# Nanobody substitutions against a CSD domain-containing protein from Chondromyces

Target sequence: MATGTVFYFSKDKGMGVIKQDGDDAQVRVLAADIEEPETKHLITGQKVEFEVSAGAEALRALNVRVV

Starting nanobody (the binder, numbered sequentially along its chain): DVQLVESGGGLVQAGGSLRLSCAASGFTFSRNNMYWGRQAPGKGREWVSGITYGEGQAAYASSVKGRFTISRDNAKNTLYLQMNNLKPEDTALYYCVKEQIIVDVVADDIITIFYWGQGTQVTVSS

The predicted pose of the binder on its target:
Amino acid sequence: MATGTVFYFSKDKGMGVIKQDGDDAQVRVLAADIEEPETKHLITGQKVEFEVSAGAEALRALNVRVV
Amino acid sequence: DVQLVESGGGLVQAGGSLRLSCAASGFTFSRNNMYWGRQAPGKGREWVSGITYGEGQAAYASSVKGRFTISRDNAKNTLYLQMNNLKPEDTALYYCVKEQIIVDVVADDIITIFYWGQGTQVTVSS
Repeated sequence: MATGTVFYFSKDKGMGVIKQDGDDAQVRVLAADIEEPETKHLITGQKVEFEVSAGAEALRALNVRVV
Repeated sequence: DVQLVESGGGLVQAGGSLRLSCAASGFTFSRNNMYWGRQAPGKGREWVSGITYGEGQAAYASSVKGRFTISRDNAKNTLYLQMNNLKPEDTALYYCVKEQIIVDVVADDIITIFYWGQGTQVTVSS
């Protein structure tokens, strides 16, 4: 479980970037991996919890929740 | 600026092992996701393995899972690939790869740039 702050999110492209707390590492997030039931986008400055994926082709934030 | 220098390649018989190293400089290594890619003769570049920043979680292409192990030593700014049970189809030029994410707010775009090293040749004889 990691935490961070939304650095940027493109609603049109369905993707964004989270800066992790503590070390400013950047992690991509896709709209599909946002666990908000009604919206599949984030807003710059939102605090989030997430898991960093060790997925097959790319490293991404999964199970992203606004906190 | 960014420099990625691979080593440890060579000629090996099928079933053998090699360990690749990548010396990295010009960026904060421990804060960056790192990857190994490869290019076989007459084919395009393909992703092999990745490891997250920090202490790192690893991911692998299905063709190498269970045979290859990616690791990192953040104190030495070095990325590793342990390759076991090598097969002739693993013959390729192996590259150390750094991802850089660029956000262009004005263009509403997120751009990924990949920095590739010069590569180290792995040749697996049958």

All structures and binding outcomes here come from computation, and none was measured experimentally.

## 1. Y53E, D109E and T112E

Binder Tyr53 in CDR2 lay against target Gln20 and Ala25. In CDR3, Asp109 formed a salt bridge with target Lys13, and Thr112 hydrogen-bonded to target Arg28. Replacing all three with glutamate left predicted binding about the same, and the starting design remained the baseline.

Glu53 contacted target Asp23 and hydrogen-bonded to the Ala25 backbone, Glu109 kept its salt bridge, and Glu112 formed one with Arg28. That gain may have been offset by placing another negative charge near Asp23.

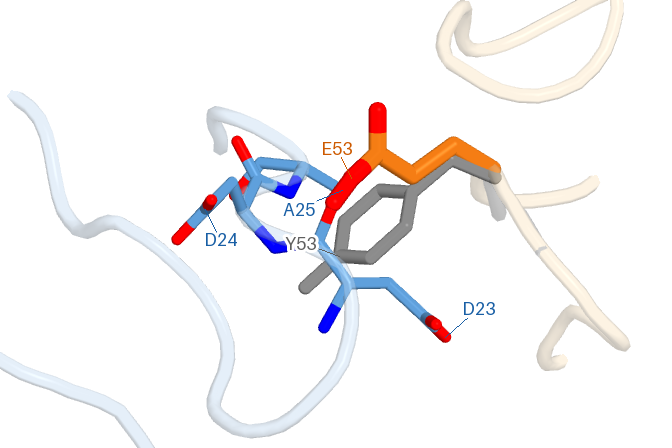
Y53E near target Asp23, Asp24 and Ala25, with the old binder overlaid on the new pose (old side chain gray, new one orange, target residues blue). Throughout, dashed lines are the polar contacts of just the one model drawn; the text follows the consensus of the predictions, so the two can differ.

## 2. D104P

Binder Asp104 in CDR3 had no steady contact with the target. Proline here brought a large predicted loss and was discarded.

The variant could not be placed confidently on the target. Proline restricts the backbone, so it may have distorted the loop that held neighboring Val103 and Val105 against target Tyr8.

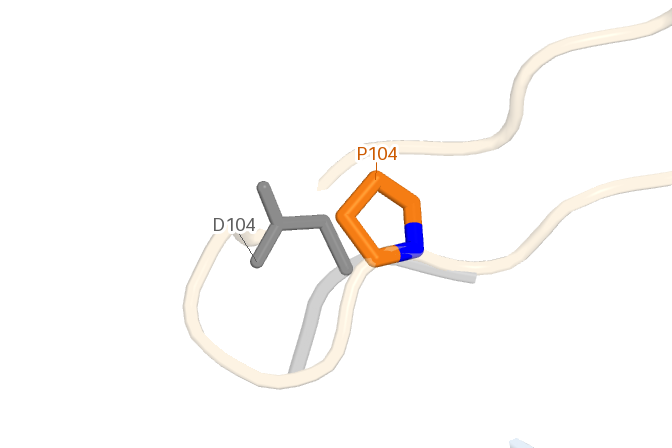
D104P, with no target residue close enough to be drawn.

## 3. E55G, G56V and T112V

Neither Glu55 nor Gly56 in the binder's CDR2 touched the target consistently, while Thr112 hydrogen-bonded to target Arg28. The substitutions were predicted to strengthen binding greatly, and the variant became the baseline.

Gly55 grazed target Asp23, Val56 rested on Gly22 and Asp23, and Val112 lay against Arg28. Binder Thr52 also gained a hydrogen bond to Asp23. Removing a negative charge and adding nonpolar surface plausibly suited this acidic target loop, although no single substitution could be credited.

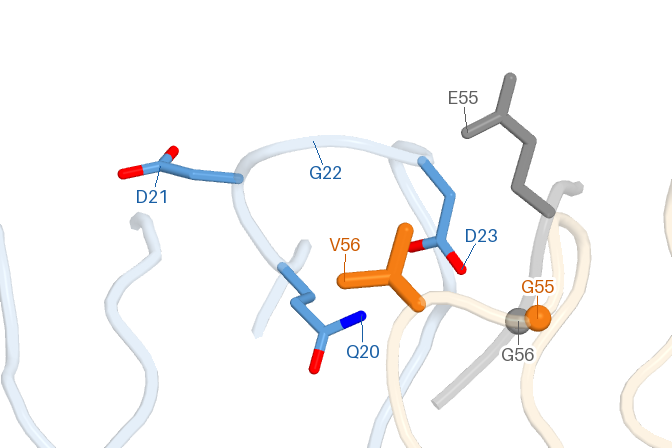
G56V and E55G near target Gln20, Asp21, Gly22 and Asp23, with the old binder overlaid on the new pose.

## 4. Y35F and T52R

Binder Tyr35 in CDR1 contacted target Ala58 and Leu59 and hydrogen-bonded to the Leu59 backbone. Thr52 in CDR2 bonded to target Asp23 and touched Ala25. The variant came out far behind in the prediction and was dropped.

Phe35, lacking the hydroxyl, retained only Ala58. Arg52 formed a salt bridge with Asp23 and a hydrogen bond to target Gln20, but binder Arg31 and Asn33 lost polar contacts. Arginine's bulk, the missing hydroxyl or both may have outweighed the new bonds.

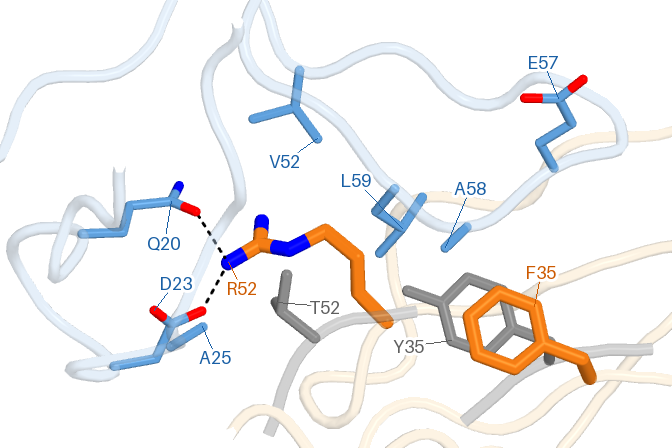
T52R and Y35F with target Gln20, Asp23, Ala25, Val52 and Glu57 to Leu59.

## 5. A59K, I101R and V112T

Binder Ala59 in CDR2 touched target Ser53 and Ala54, while Ile101 and Val112 in CDR3 touched target Gln26 and Arg28, respectively. These substitutions were predicted to weaken binding severely and were not kept.

No reliable pose emerged, leaving the cause unresolved. Two long, positively charged side chains may have fitted poorly where nonpolar ones had been, particularly near Arg28.

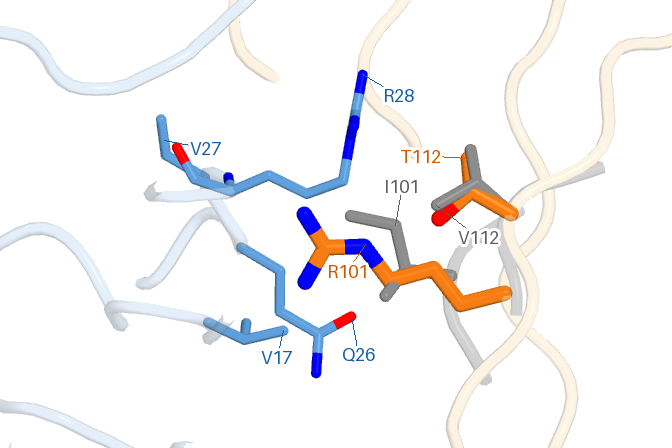
I101R and V112T near target Val17 and Gln26 to Arg28, with the variant overlaid on the earlier design's pose.

## 6. N33L, I110L and V112E

Binder Asn33 in CDR1 hydrogen-bonded to the target Gln26 backbone and touched Leu59. In CDR3, Ile110 covered target Tyr8, Met15, Gly16 and Val17, and Val112 adjoined Arg28. The result was a large predicted loss, so the baseline stood.

Leu33 could not make the hydrogen bond, and the differently branched Leu110 no longer reached Tyr8. Glu112 formed a salt bridge with Arg28, which apparently did not compensate.

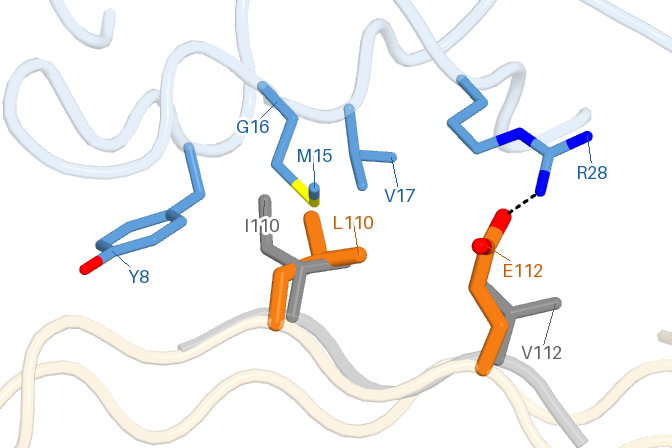
I110L and V112E with target Tyr8, Met15, Gly16, Val17 and Arg28.

## 7. N33L

This round changed only binder Asn33, the partner of the target Gln26 backbone and Leu59. Leucine was predicted to weaken binding and was set aside.

Leu33 kept the Leu59 contact but lost the hydrogen bond, and binder Thr52 lost its bond to target Asp23. The site probably needed a small polar group to pair with the target backbone. The milder decline suggested that the other substitutions in round 6 had carried a cost too.

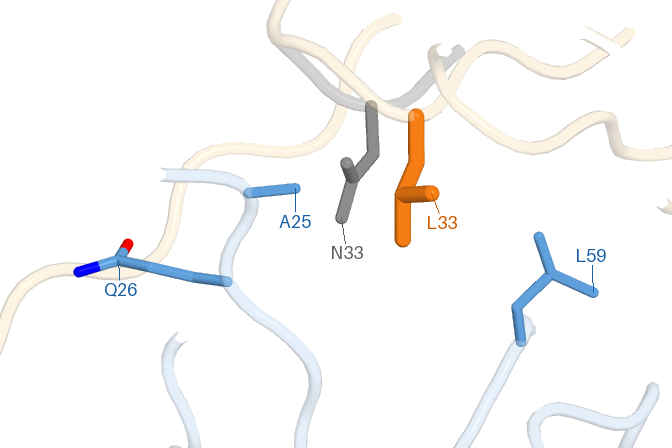
N33L with target Ala25, Gln26 and Leu59.

## 8. Q57S

Binder Gln57 in CDR2 rested against target Gln20 and Val52. With serine, the design came out ahead in the prediction and became the baseline.

Ser57 retained the Val52 contact and hydrogen-bonded to Gln20, which binder Val56 now also touched. The shorter side chain probably placed a polar group at a better distance while leaving room for its neighbor.

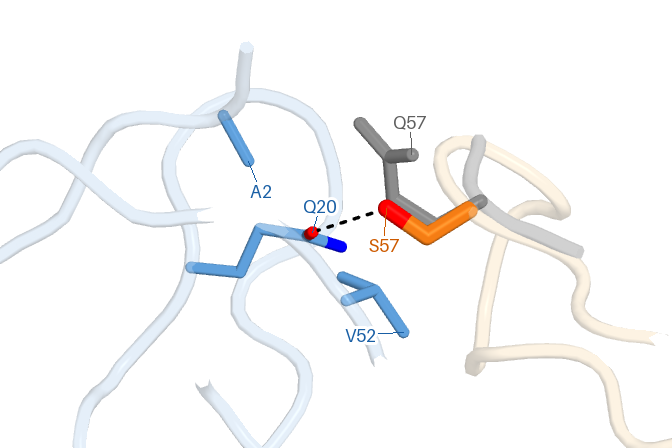
Q57S with target Ala2, Gln20 and Val52.

## 9. Y53K and V112T

Binder Tyr53 lay along target Asp23, Asp24 and Ala25, bonding to Asp23 through its own backbone, and Val112 contacted target Arg28. Predicted binding was essentially unchanged, and neither substitution was adopted.

Lys53 touched Asp24 and Ala25 without forming a salt bridge, and Thr112 still lay against Arg28. Together with round 1, this suggested that both positions were fairly tolerant, although opposing effects could have canceled.

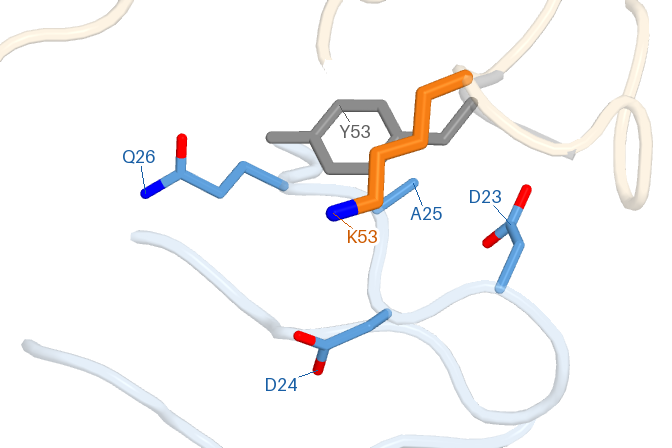
Y53K with target Asp23, Asp24, Ala25 and Gln26.

## 10. A59I and I101T

Binder Ala59 touched only target Ala54, and Ile101 touched target Gln26. The pair produced a predicted gain and was carried forward as the baseline.

Ile59 reached target Val52, Ala54, Gly55 and Leu59, whereas Thr101 only brushed Val17 and Gln26. Fuller coverage of a nonpolar patch by isoleucine was a plausible explanation, but the substitutions were not tested separately.

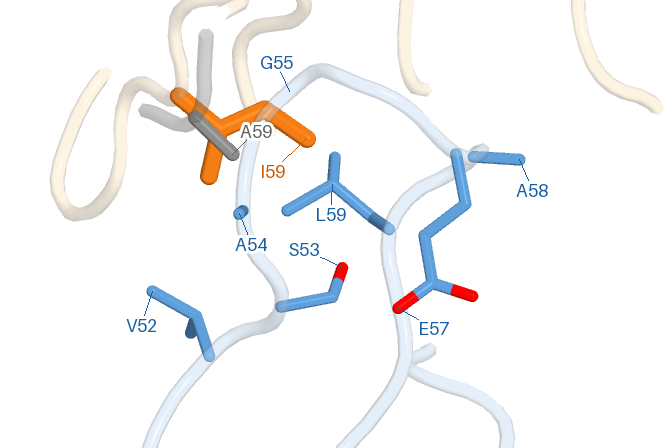
A59I with target Val52 to Gly55 and Glu57 to Leu59.

## 11. I110N

Binder Ile110 sat on the strand surface formed by target Tyr8, Met15, Gly16 and Val17. Asparagine came out behind in the prediction and was not retained.

Asn110 hydrogen-bonded to the Met15 backbone and to target Arg28 but lost Tyr8, as leucine had. Binder Val103 also lost Val17. Isoleucine's shape and hydrophobicity seemed to suit this patch better than added polar bonds.

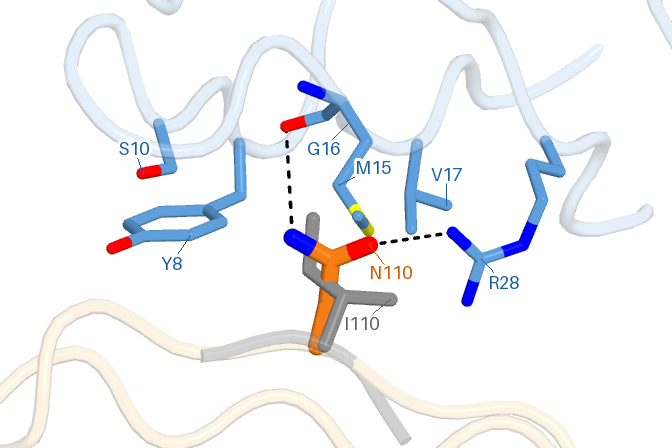
I110N with target Tyr8, Ser10, Met15 to Val17 and Arg28.

## 12. G55N and T101M

The backbone of binder Gly55 hydrogen-bonded to target Asp23, while Thr101 made marginal contact with target Val17 and Gln26. The substitutions were predicted to weaken binding, leaving the baseline in place.

Met101 engaged both residues more fully, but Asn55 lost the backbone bond, and binder Arg31 lost its salt bridge to target Asp24. The CDR2 turn may have favored glycine's flexibility, though a cost from methionine could not be excluded.

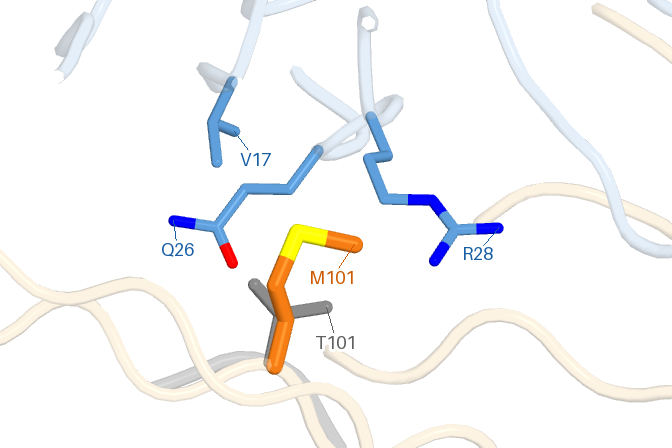
T101M with target Val17, Gln26 and Arg28.

## 13. R31N, N33L and E99L

In CDR1, binder Arg31 paired with target Asp24 while lying near the like-charged Lys19, and Asn33 bonded to the target Gln26 backbone. Glu99 in CDR3 lightly touched target Gln26 and Ala58. The variant fell far behind in the prediction and was discarded.

Its pose was too uncertain to give contacts. N33L had already been unfavorable alone, and removing Arg31's charge may have compounded that. The effect of E99L remained unknown.

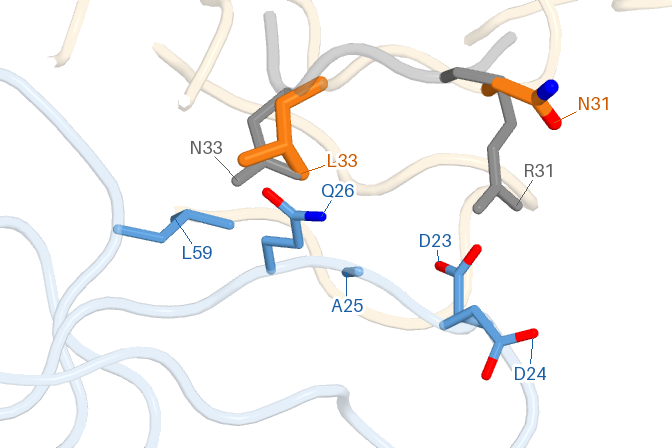
N33L and R31N with target Asp23 to Gln26 and Leu59.

## 14. T52Q

Binder Thr52 hydrogen-bonded to target Gln20 and Asp23 and touched Ala25 and Leu59. Glutamine caused a large predicted loss and was dropped.

Gln52 kept Gln20 and Leu59 but lost Asp23 and Ala25. Binder Tyr53 lost its backbone bond to Asp23, and Arg31 lost its salt bridge. As may have happened with arginine, a longer side chain probably displaced the surrounding network.

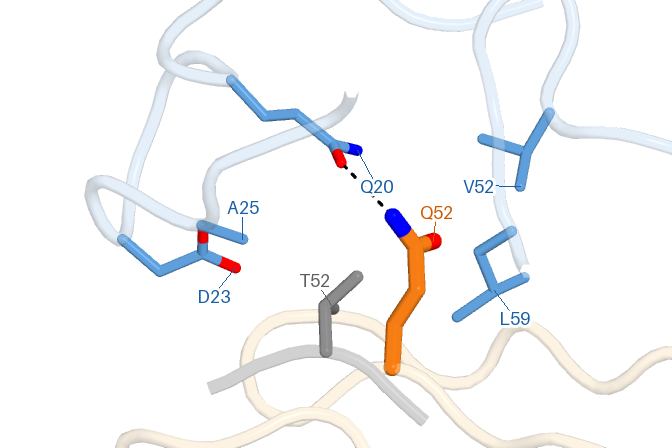
T52Q with target Gln20, Asp23, Ala25, Val52 and Leu59.

## 15. Y35I

Binder Tyr35 touched target Ala58 and Leu59 and bonded to the Leu59 backbone. Isoleucine was predicted to weaken binding and was not adopted.

Ile35 kept both nonpolar contacts but lacked the hydrogen bond, and binder Tyr60 lost its backbone pairing with target Gly55. Phenylalanine had removed the same Leu59 bond, suggesting that tyrosine's hydroxyl helped to position this target loop.

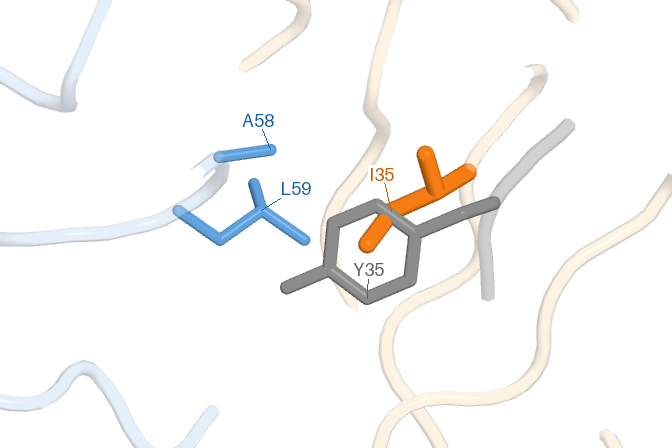
Y35I with target Ala58 and Leu59.

## 16. V56G and V112T

Binder Val56 contacted target Gln20, Gly22 and Asp23, with a backbone bond to Asp23, and Val112 rested on target Arg28. The substitutions were predicted to weaken binding greatly, and the baseline was retained.

Gly56 kept only the backbone bond, Thr112 scarcely reached Arg28, and binder Thr52 lost its bond to Gln20. Because V112T had appeared tolerable in round 9, removal of the Val56 side chain was the likelier cause, though it was not isolated.

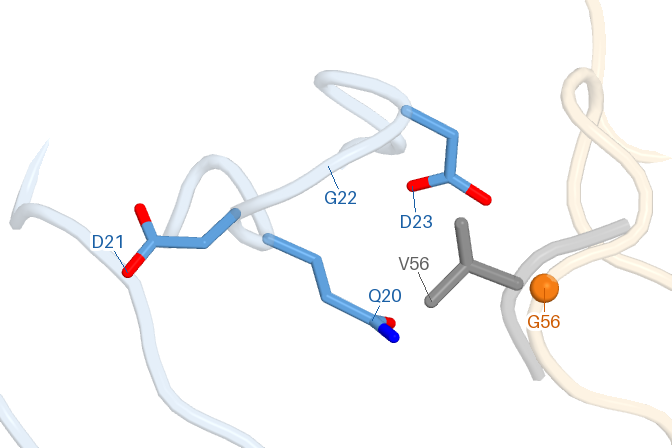
V56G with target Gln20, Asp21, Gly22 and Asp23.

## Best design and what the predictions favor

The round 10 design was best overall, carrying E55G, G56V, Q57S, A59I, I101T and T112V. Its interface was modeled confidently, and it was predicted to bind far more strongly than the starting design.

Final sequence: DVQLVESGGGLVQAGGSLRLSCAASGFTFSRNNMYWGRQAPGKGREWVSGITYGGVSAIYASSVKGRFTISRDNAKNTLYLQMNNLKPEDTALYYCVKEQTIVDVVADDIIVIFYWGQGTQVTVSS

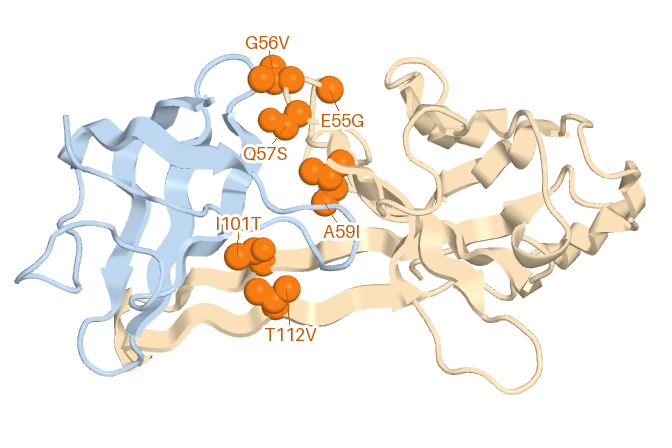
The final complex, with the target pale blue, the binder pale orange and side chains that differ from the start as orange spheres.

Around target Gln20 and Asp23, the predictions favored a compact CDR2. Binder Thr52 and Ser57 supplied short hydroxyl-bearing side chains, Val56 added nonpolar contact, and the backbone from Tyr53 through Val56, including flexible Gly55, bonded to Asp23. Binder Ile59 covered the adjacent patch at target Val52, Ala54 and Leu59.

In CDR1, the favored side chains were polar: Asn33 and Tyr35 bonded to the target backbone at Gln26 and Leu59, and Arg31 paired with target Asp24. In CDR3, branched hydrophobic Ile110 suited the surface around target Tyr8 and Val17. Binder Val103, Val105 and Asp108 also contacted Tyr8 but were never varied, and either acidic residue at binder position 109 paired with target Lys13. Binder positions 53 and 112 appeared more permissive.

The predictions argued against proline at binder position 104, longer side chains at 52, nonpolar replacements at 33 or 35, and asparagine at 110. Less certainly, they disfavored glycine at 56 and the pairing of positive charges at 59 and 101. New salt bridges never accompanied a predicted gain, so the advantage appeared to lie in close fit that preserved the existing hydrogen bonds.